User: The target is the MpsC domain-containing protein of a Na+-translocating membrane potential-generating system from Paenibacillus: MIGKEGWDIEIKDLERELAKLASRIRKDFTERGPVDTRVSIMNHFIILKFTAKFTKPEAFMLEHMQSHSSQIFAEYKVKLALMMREDFNPVFSYINMGLKIEDIETTFFGHDFAEQITVFKMNKDVEVLLKNDEINMP

The starting minibinder is: DIAFELGWQAIVAGRALRRGEHNEATRALLEEIRRRIEDLRANPESSGVSEEVIDVLTDYFREVAALQ

Predicted structure:
Amino acid sequence: MIGKEGWDIEIKDLERELAKLASRIRKDFTERGPVDTRVSIMNHFIILKFTAKFTKPEAFMLEHMQSHSSQIFAEYKVKLALMMREDFNPVFSYINMGLKIEDIETTFFGHDFAEQITVFKMNKDVEVLLKNDEINMP
Amino acid sequence: DIAFELGWQAIVAGRALRRGEHNEATRALLEEIRRRIEDLRANPESSGVSEEVIDVLTDYFREVAALQ
């Protein structure tokens, strides 16, 4: 049985390993990939933050989607979230076979859409899984 | 919206190429995108897509196609 101090270290270790994997997964979406990737685990939520650079055509397409109509940009975000779900499902299944994504939200902040936040709502409390030693460290 | 669909298809193709998926499915997707952009440019009044948007799609598609 892992003590409280080992449990806190395991949360940080899981966040660090997930950030590495998330960075590798995210780099395939754009030409340049992310310059920074952060992960935060909080109960049922796994929060990814990417900081990225876009080429001029990439930034142009994102601006076009947003400026053309809020409905088109909303559709883009939904499609991006579905692709993120596809890429991350194997990662979460490896961590715990019963760990599944219940909901996902992806959105952008800042000028040129440089900051992306993706939030996964999981079917299980990830901190509880760590406390119970039910995590396969990726 | 045809412009959005083509932009999204280009994103999907770019991701596949960056993952090293230089297969027939990816090549077919790229050819379809190219053909549909050509059709938009040849038939501007029937599509309802402005020349400015078609130019942006063309630039983006060229960037993605360069990954081949």
């Amino acid at each position: 049985m892992i003590g409280k101090e080992g449990w806190d270290i395991e949360i940080k270790d899981l966040e660090r390993e997930l950030a590495k994997l998330a960075s590798r997964i995210r780099k395939d979406f754009t030409e340049r990939g992310p310059v920074d990737t952060r992960v935060s685990i909080m109960n049922h939520f796994i929060i990814l933050k990417f900081t990225a650079k876009f080429t001029k055509p990439e930034a142009f397409m994102l601006e076009h989607m947003q400026s053309h109509s809020s409905q088109i940009f909303a559709e883009y975000k939904v499609k991006l979230a579905l692709m993120m779900r596809e890429d991350f499902n194997p990662v979460f299944s490896y961590i715990n076979m019963g760990l599944k994504i219940e909901d996902i939200e992806t959105t952008f902040f800042g000028h040129d859409f440089a900051e992306q936040i993706t939030v996964f709502k999981m079917n299980k409390d990830v901190e509880v899984l760590l406390k119970n030693d039910e995590i396969n460290m990726p | 919206d045809i412009a959005f669909e083509l932009g999204w298809q280009a994103i999907v193709a770019g991701r596949a190429l960056r993952r090293g998926e230089h297969n027939e499915a990816t090549r077919a997707l790229l050819e379809e995108i190219r053909r549909r952009i050509e059709d938009l440019r040849a038939n501007p009044e029937s599509s309802g897509v402005s020349e400015e948007v078609i130019d942006v799609l063309t630039d983006y598609f060229r960037e993605v196609a360069a990954l081949q």

Where does it sit?

Reply: Its first and third helices meet a mostly helical target surface, where greasy F29, F60, M61, I72, Y76 and M83 lie among charged D28, E31, K79 and D87. Every structure and outcome here is a computed prediction, and nothing is measured. Swapped residues are always the binder's; those they touch are the target's.

User: R18 hydrogen-bonds to the backbone of target D28, F29 and T30 and salt-bridges E31; binder E63 hydrogen-bonds to T55. Rate R18->K + E63->D: is it predicted to help, hurt or be neutral?

Reply: It hurts, leaving no reliable pose. Charges are preserved, so reach and hydrogen-bond geometry probably matter.

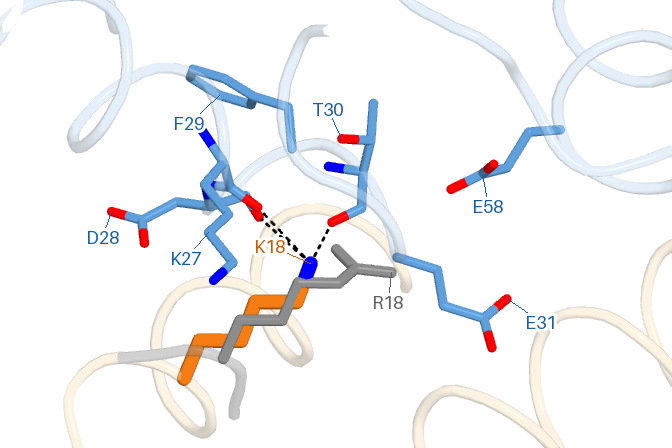
R18->K near target D28, T30 and E31, with the old side chain gray, the new orange and target residues blue. In every panel, a dashed line is a polar contact in that particular model; the text follows the consensus of the predictions, so the two can differ.

User: R19 salt-bridges D28 and D87. What predicted verdict would you give R19->V?

Reply: Unfavourable; the model cannot place the binder confidently. Valine offers these acids no complementary charge, a likely cause.

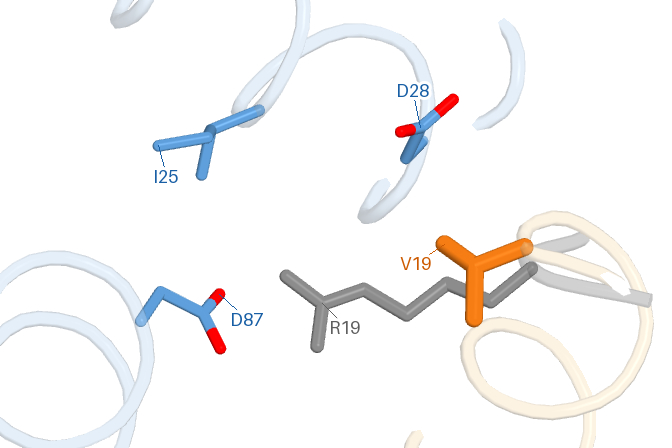
R19->V near target D28 and D87.

User: G7, in the first helix, grazes M61. Is G7->V predicted to bind more strongly than the running best?

Reply: Yes, and it becomes the running best. Valine packs against M61, probably filling space that glycine leaves empty.

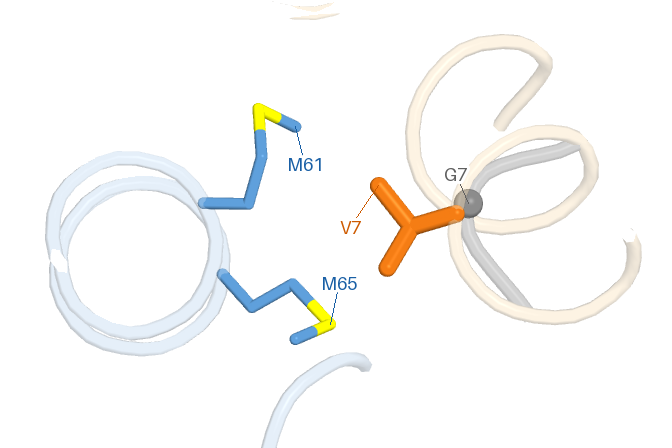
G7->V near target M61 and M65.

User: I11 brushes F29 and Y76; loop residue E45 has no lasting contact. How does the prediction rate I11->L + E45->A?

Reply: It hurts. L11 packs against F29, but hydrogen bonds to target T30 and T55 disappear. Either swap could be responsible.

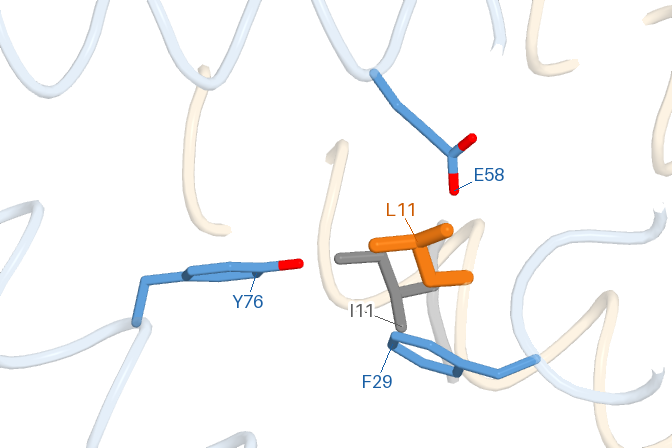
I11->L near target F29 and Y76.

User: F4 rests on M65, I72, E75, Y76 and K79. What is the computed verdict on F4->L + I11->L?

Reply: Favourable, and both are carried forward. L4 keeps M65, I72 and Y76, while L11 meets Y76 and M83. The leucines may fit this greasy surface better together.

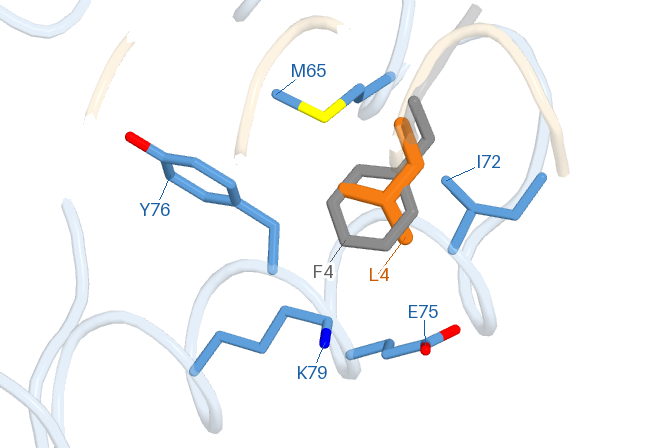
F4->L near target M65, I72 and Y76.

User: L57, in the third helix, packs against M61. Is L57->N a stronger predicted binder?

Reply: No, weaker. Asparagine makes no steady contact, and binder L4 and L11 lose some packing. A polar amide seems ill suited beside methionine.

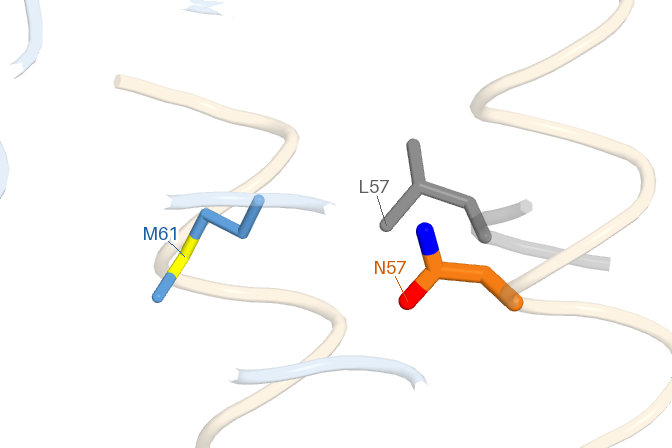
L57->N near target M61.

User: L4 touches M65, I72 and Y76; A10 has no steady partner. Does L4->F + A10->P help or hurt in the model?

Reply: It hurts badly. F4 trades M65 for E75 and K79, and the third helix loses contacts with target T55 and M61. Proline can strain helices, but its share is unclear.

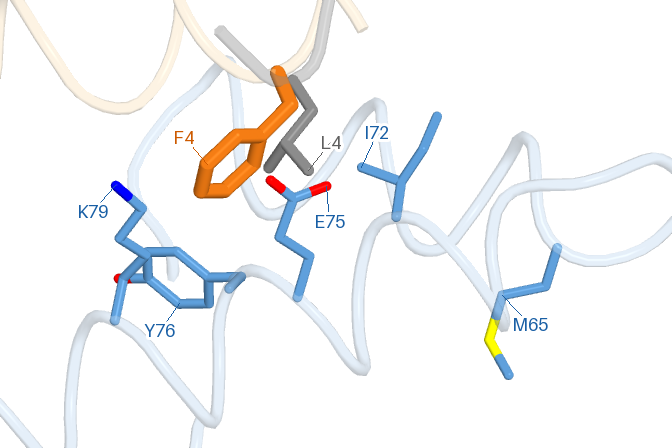
L4->F near target I72, E75, Y76 and K79.

User: Binder V53 packs against F60 and H64, and V56 against P57, F60 and M61. Your predicted verdict on V53->S + V56->G?

Reply: Favourable; this is the new running best. The pose shifts: S53 hydrogen-bonds to target E63, G56 just grazes K56, and binder D1 and A3 reach H64. Smaller side chains may let the binder resettle.

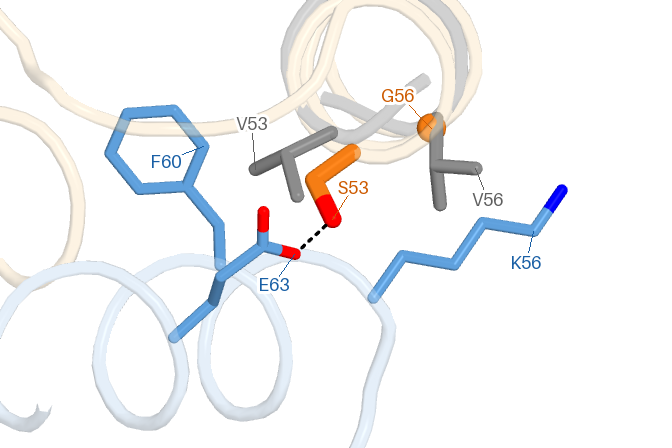
V53->S + V56->G near target K56, F60 and E63, with the old binder laid onto the new pose.

User: R15 packs against D28, F29 and M83 and salt-bridges E86 and D87; R18 touches D28 and E31. Is R15->M + R18->F predicted to be stronger?

Reply: No, far weaker, with no trustworthy pose. Greasy side chains probably leave this acidic patch without polar partners.

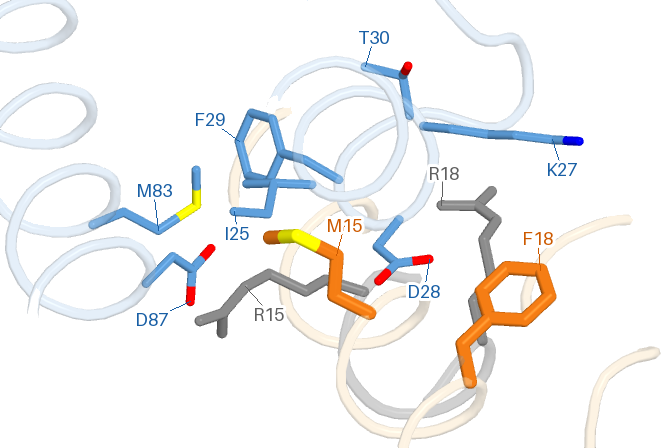
R15->M + R18->F near target D28, F29 and D87, with the mutant laid onto the earlier pose.

User: L11 now contacts F29, P57 and Y76; E24 has no regular partner. How is L11->I + E24->A rated computationally?

Reply: It hurts greatly. I11 loses P57, and binder W8 loses F29. Isoleucine's branching may fit poorly, though E24->A could contribute.

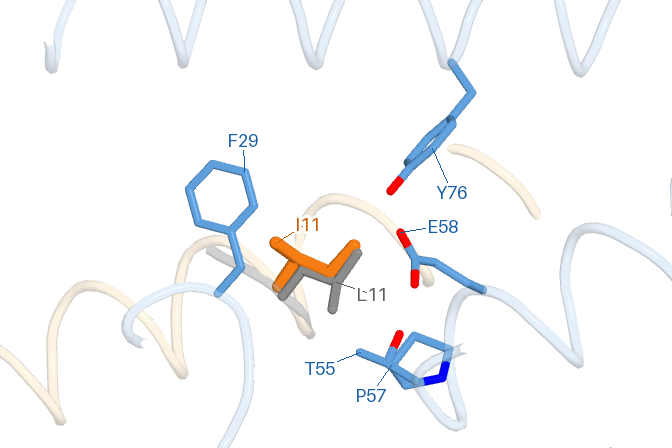
L11->I near target F29, P57 and Y76.

User: L4 now touches M61, I72, E75, Y76 and K79. What verdict does the model give L4->V?

Reply: Unfavourable. Valine keeps the others but loses M61, probably because it is too short.

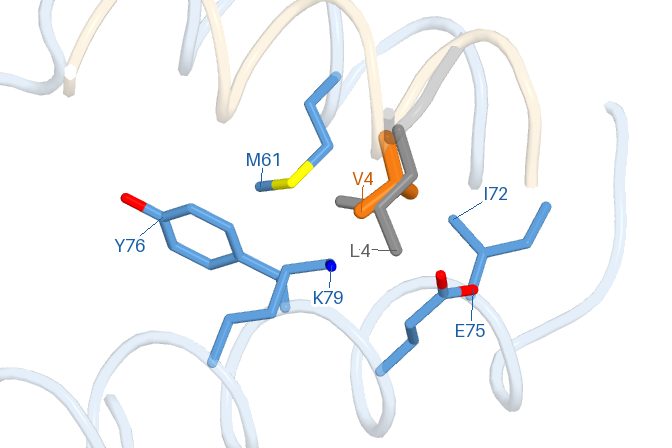
L4->V near target M61, I72 and Y76.

User: I54 only skims F60. Is I54->V expected to bind more strongly?

Reply: No, about the same, so I54 stays. Valine skims F60 too, suggesting a peripheral position.

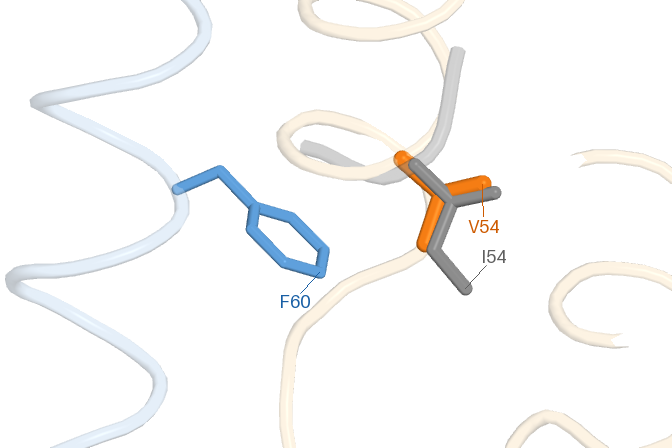
I54->V near target F60.

User: L11 sits against F29, P57 and Y76, and G56 grazes K56. Rate the predicted effect of L11->I + G56->F.

Reply: It hurts severely. F56 gains packing on K56, P57 and F60, but I11 loses Y76 and the binder's N-terminal end loses contacts. The ring may wedge the binder away, though both mutants with L11->I fare poorly.

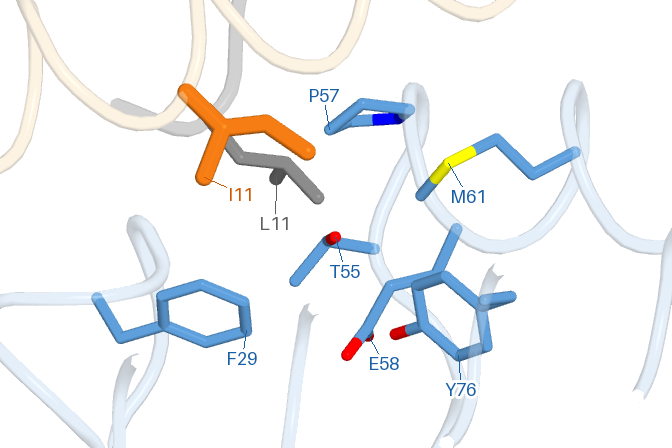
L11->I near target F29, P57 and Y76.

User: V12 brushes F29; loop residue V49 packs against target F60, E63 and H64. What is the predicted verdict on V12->D + V49->L?

Reply: Strongly unfavourable, with no dependable pose. Charge beside an aromatic ring or crowding at the loop could explain it.

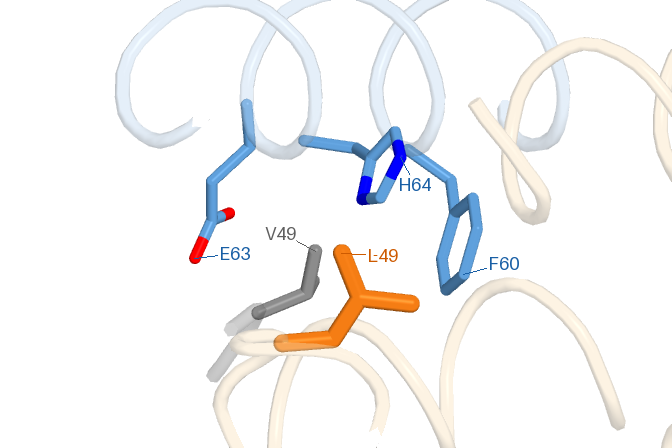
V49->L near target F60, E63 and H64, with the mutant laid onto the earlier pose.

User: L40, in the second helix, packs against F60. Is L40->R stronger in the prediction?

Reply: No, much weaker. Arginine finds no steady target partner, and binder D1 and L4 lose contacts. F60 apparently prefers nonpolar cover here.

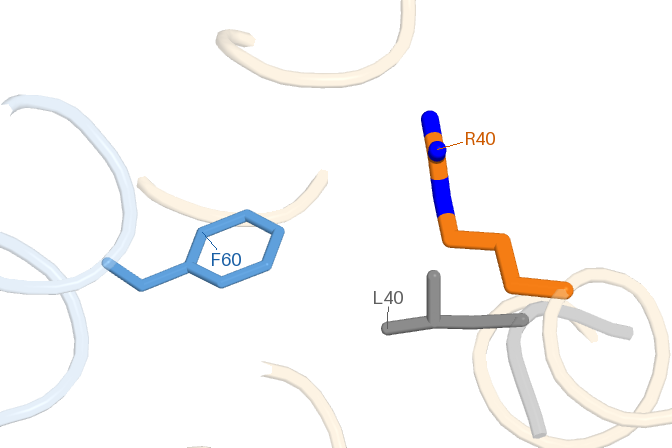
L40->R near target F60.

User: E5 salt-bridges K79, and G14 grazes D28. Is E5->P + G14->A predicted to help or hurt?

Reply: It hurts. The bridge goes, binder L4 loses M61 and I72, and A14 still only grazes D28. Proline may disturb the helix, but neither swap is isolated.

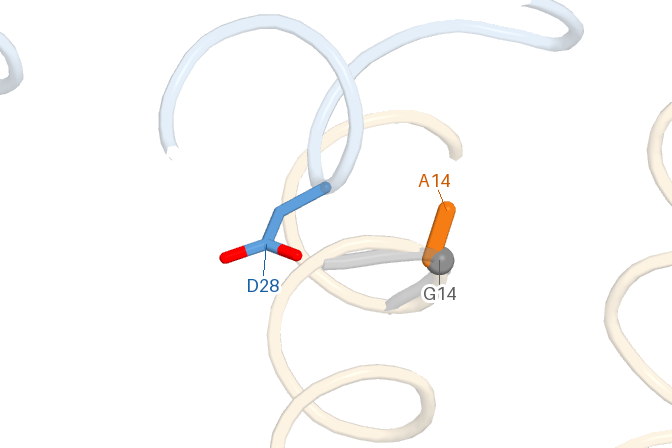
G14->A near target D28.

User: L11 packs against F29, P57 and Y76; S53 touches F60 and hydrogen-bonds to target E63. Your computed verdict on L11->H + S53->E?

Reply: Very unfavourable. H11 keeps only P57, and E53 bonds to H64 instead. Histidine may be too polar for its pocket, and glutamate may repel target E63.

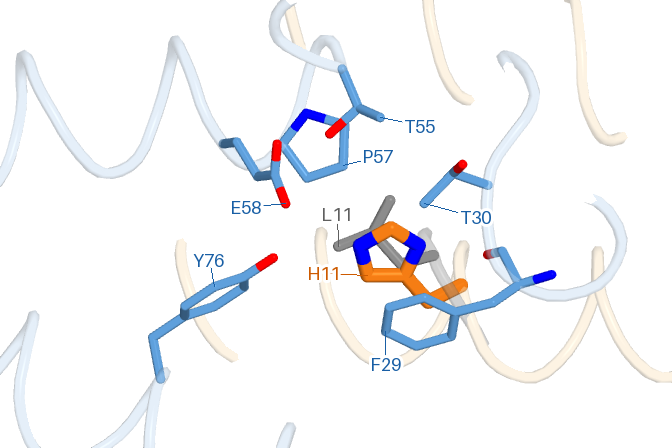
L11->H near target F29, P57 and Y76.

User: Starting from those same L11 contacts, is L11->F a stronger predicted binder?

Reply: No, weaker. The ring adds T30 and E58, but binder V7 loses M61 and R15 loses M83. Its bulk probably displaces its neighbours.

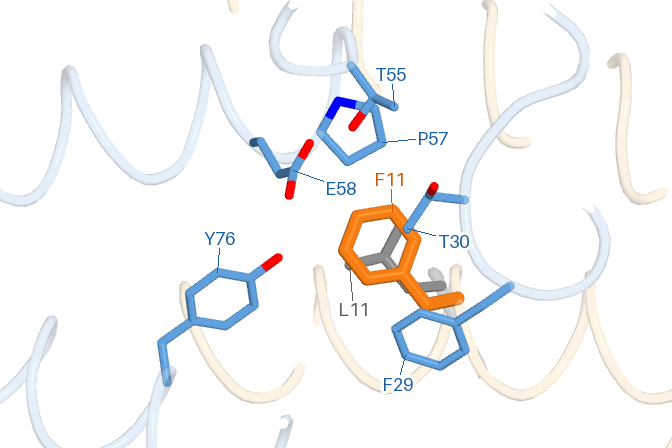
L11->F near target F29, T30, P57, E58 and Y76.

User: A10 lacks a steady contact; R15 packs against D28, F29 and M83 and salt-bridges E86 and D87. How does the model rate A10->P + R15->Q?

Reply: It helps, and both are kept. Q15 retains D28 and F29 and hydrogen-bonds to D87, so a neutral polar group seems sufficient. P10 grazes P57, and binder I2 gains F60, H64 and I72. Proline might reposition the helix's start, but the credit cannot be divided.

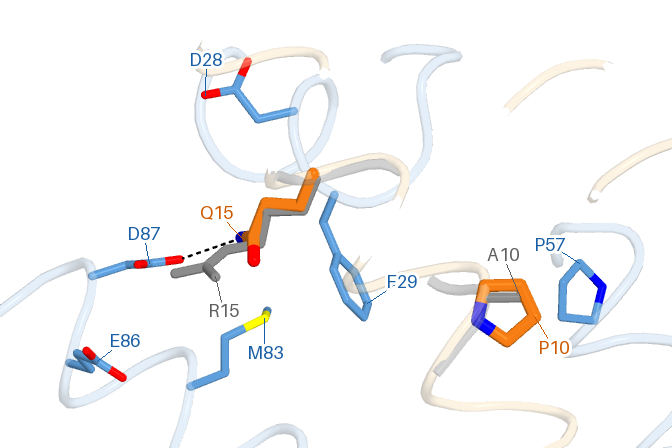
A10->P + R15->Q near target D28, F29, P57 and D87.

User: Which design is best overall?

Reply: That one, predicted to be far better than the start, with a confident interface. It carries F4->L + G7->V + A10->P + I11->L + R15->Q + V53->S + V56->G: DIALELVWQPLVAGQALRRGEHNEATRALLEEIRRRIEDLRANPESSGVSEESIDGLTDYFREVAALQ

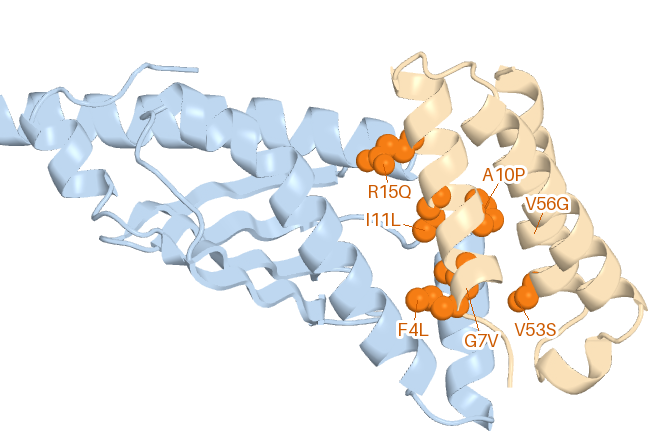
The final complex, target pale blue and binder pale orange, with side chains that differ from the start as orange spheres.

User: What does this target want from a binder?

Reply: The predictions favor fitted nonpolar packing from the first helix: binder L4 on target I72 and Y76, V7 on M61, W8 among F29, Y76 and M83, and L11 between F29, P57 and Y76. Binder I2, L40, V49 and L57 cover target F60.

At the acidic patch around target D28, E31 and D87, they favor binder R18 and R19, with polar Q15 alongside. Near target E63 and K56, they favor small S53 and G56, though these are only judged together.

The predictions argue against valine at binder positions 4 and 19, phenylalanine at 11, arginine at 40 and asparagine at 57. Isoleucine or histidine in place of L11, replacements for R18 and bulk at 56 also look risky, though only in combined swaps. Extra contacts at one position can cost the fit of its neighbours.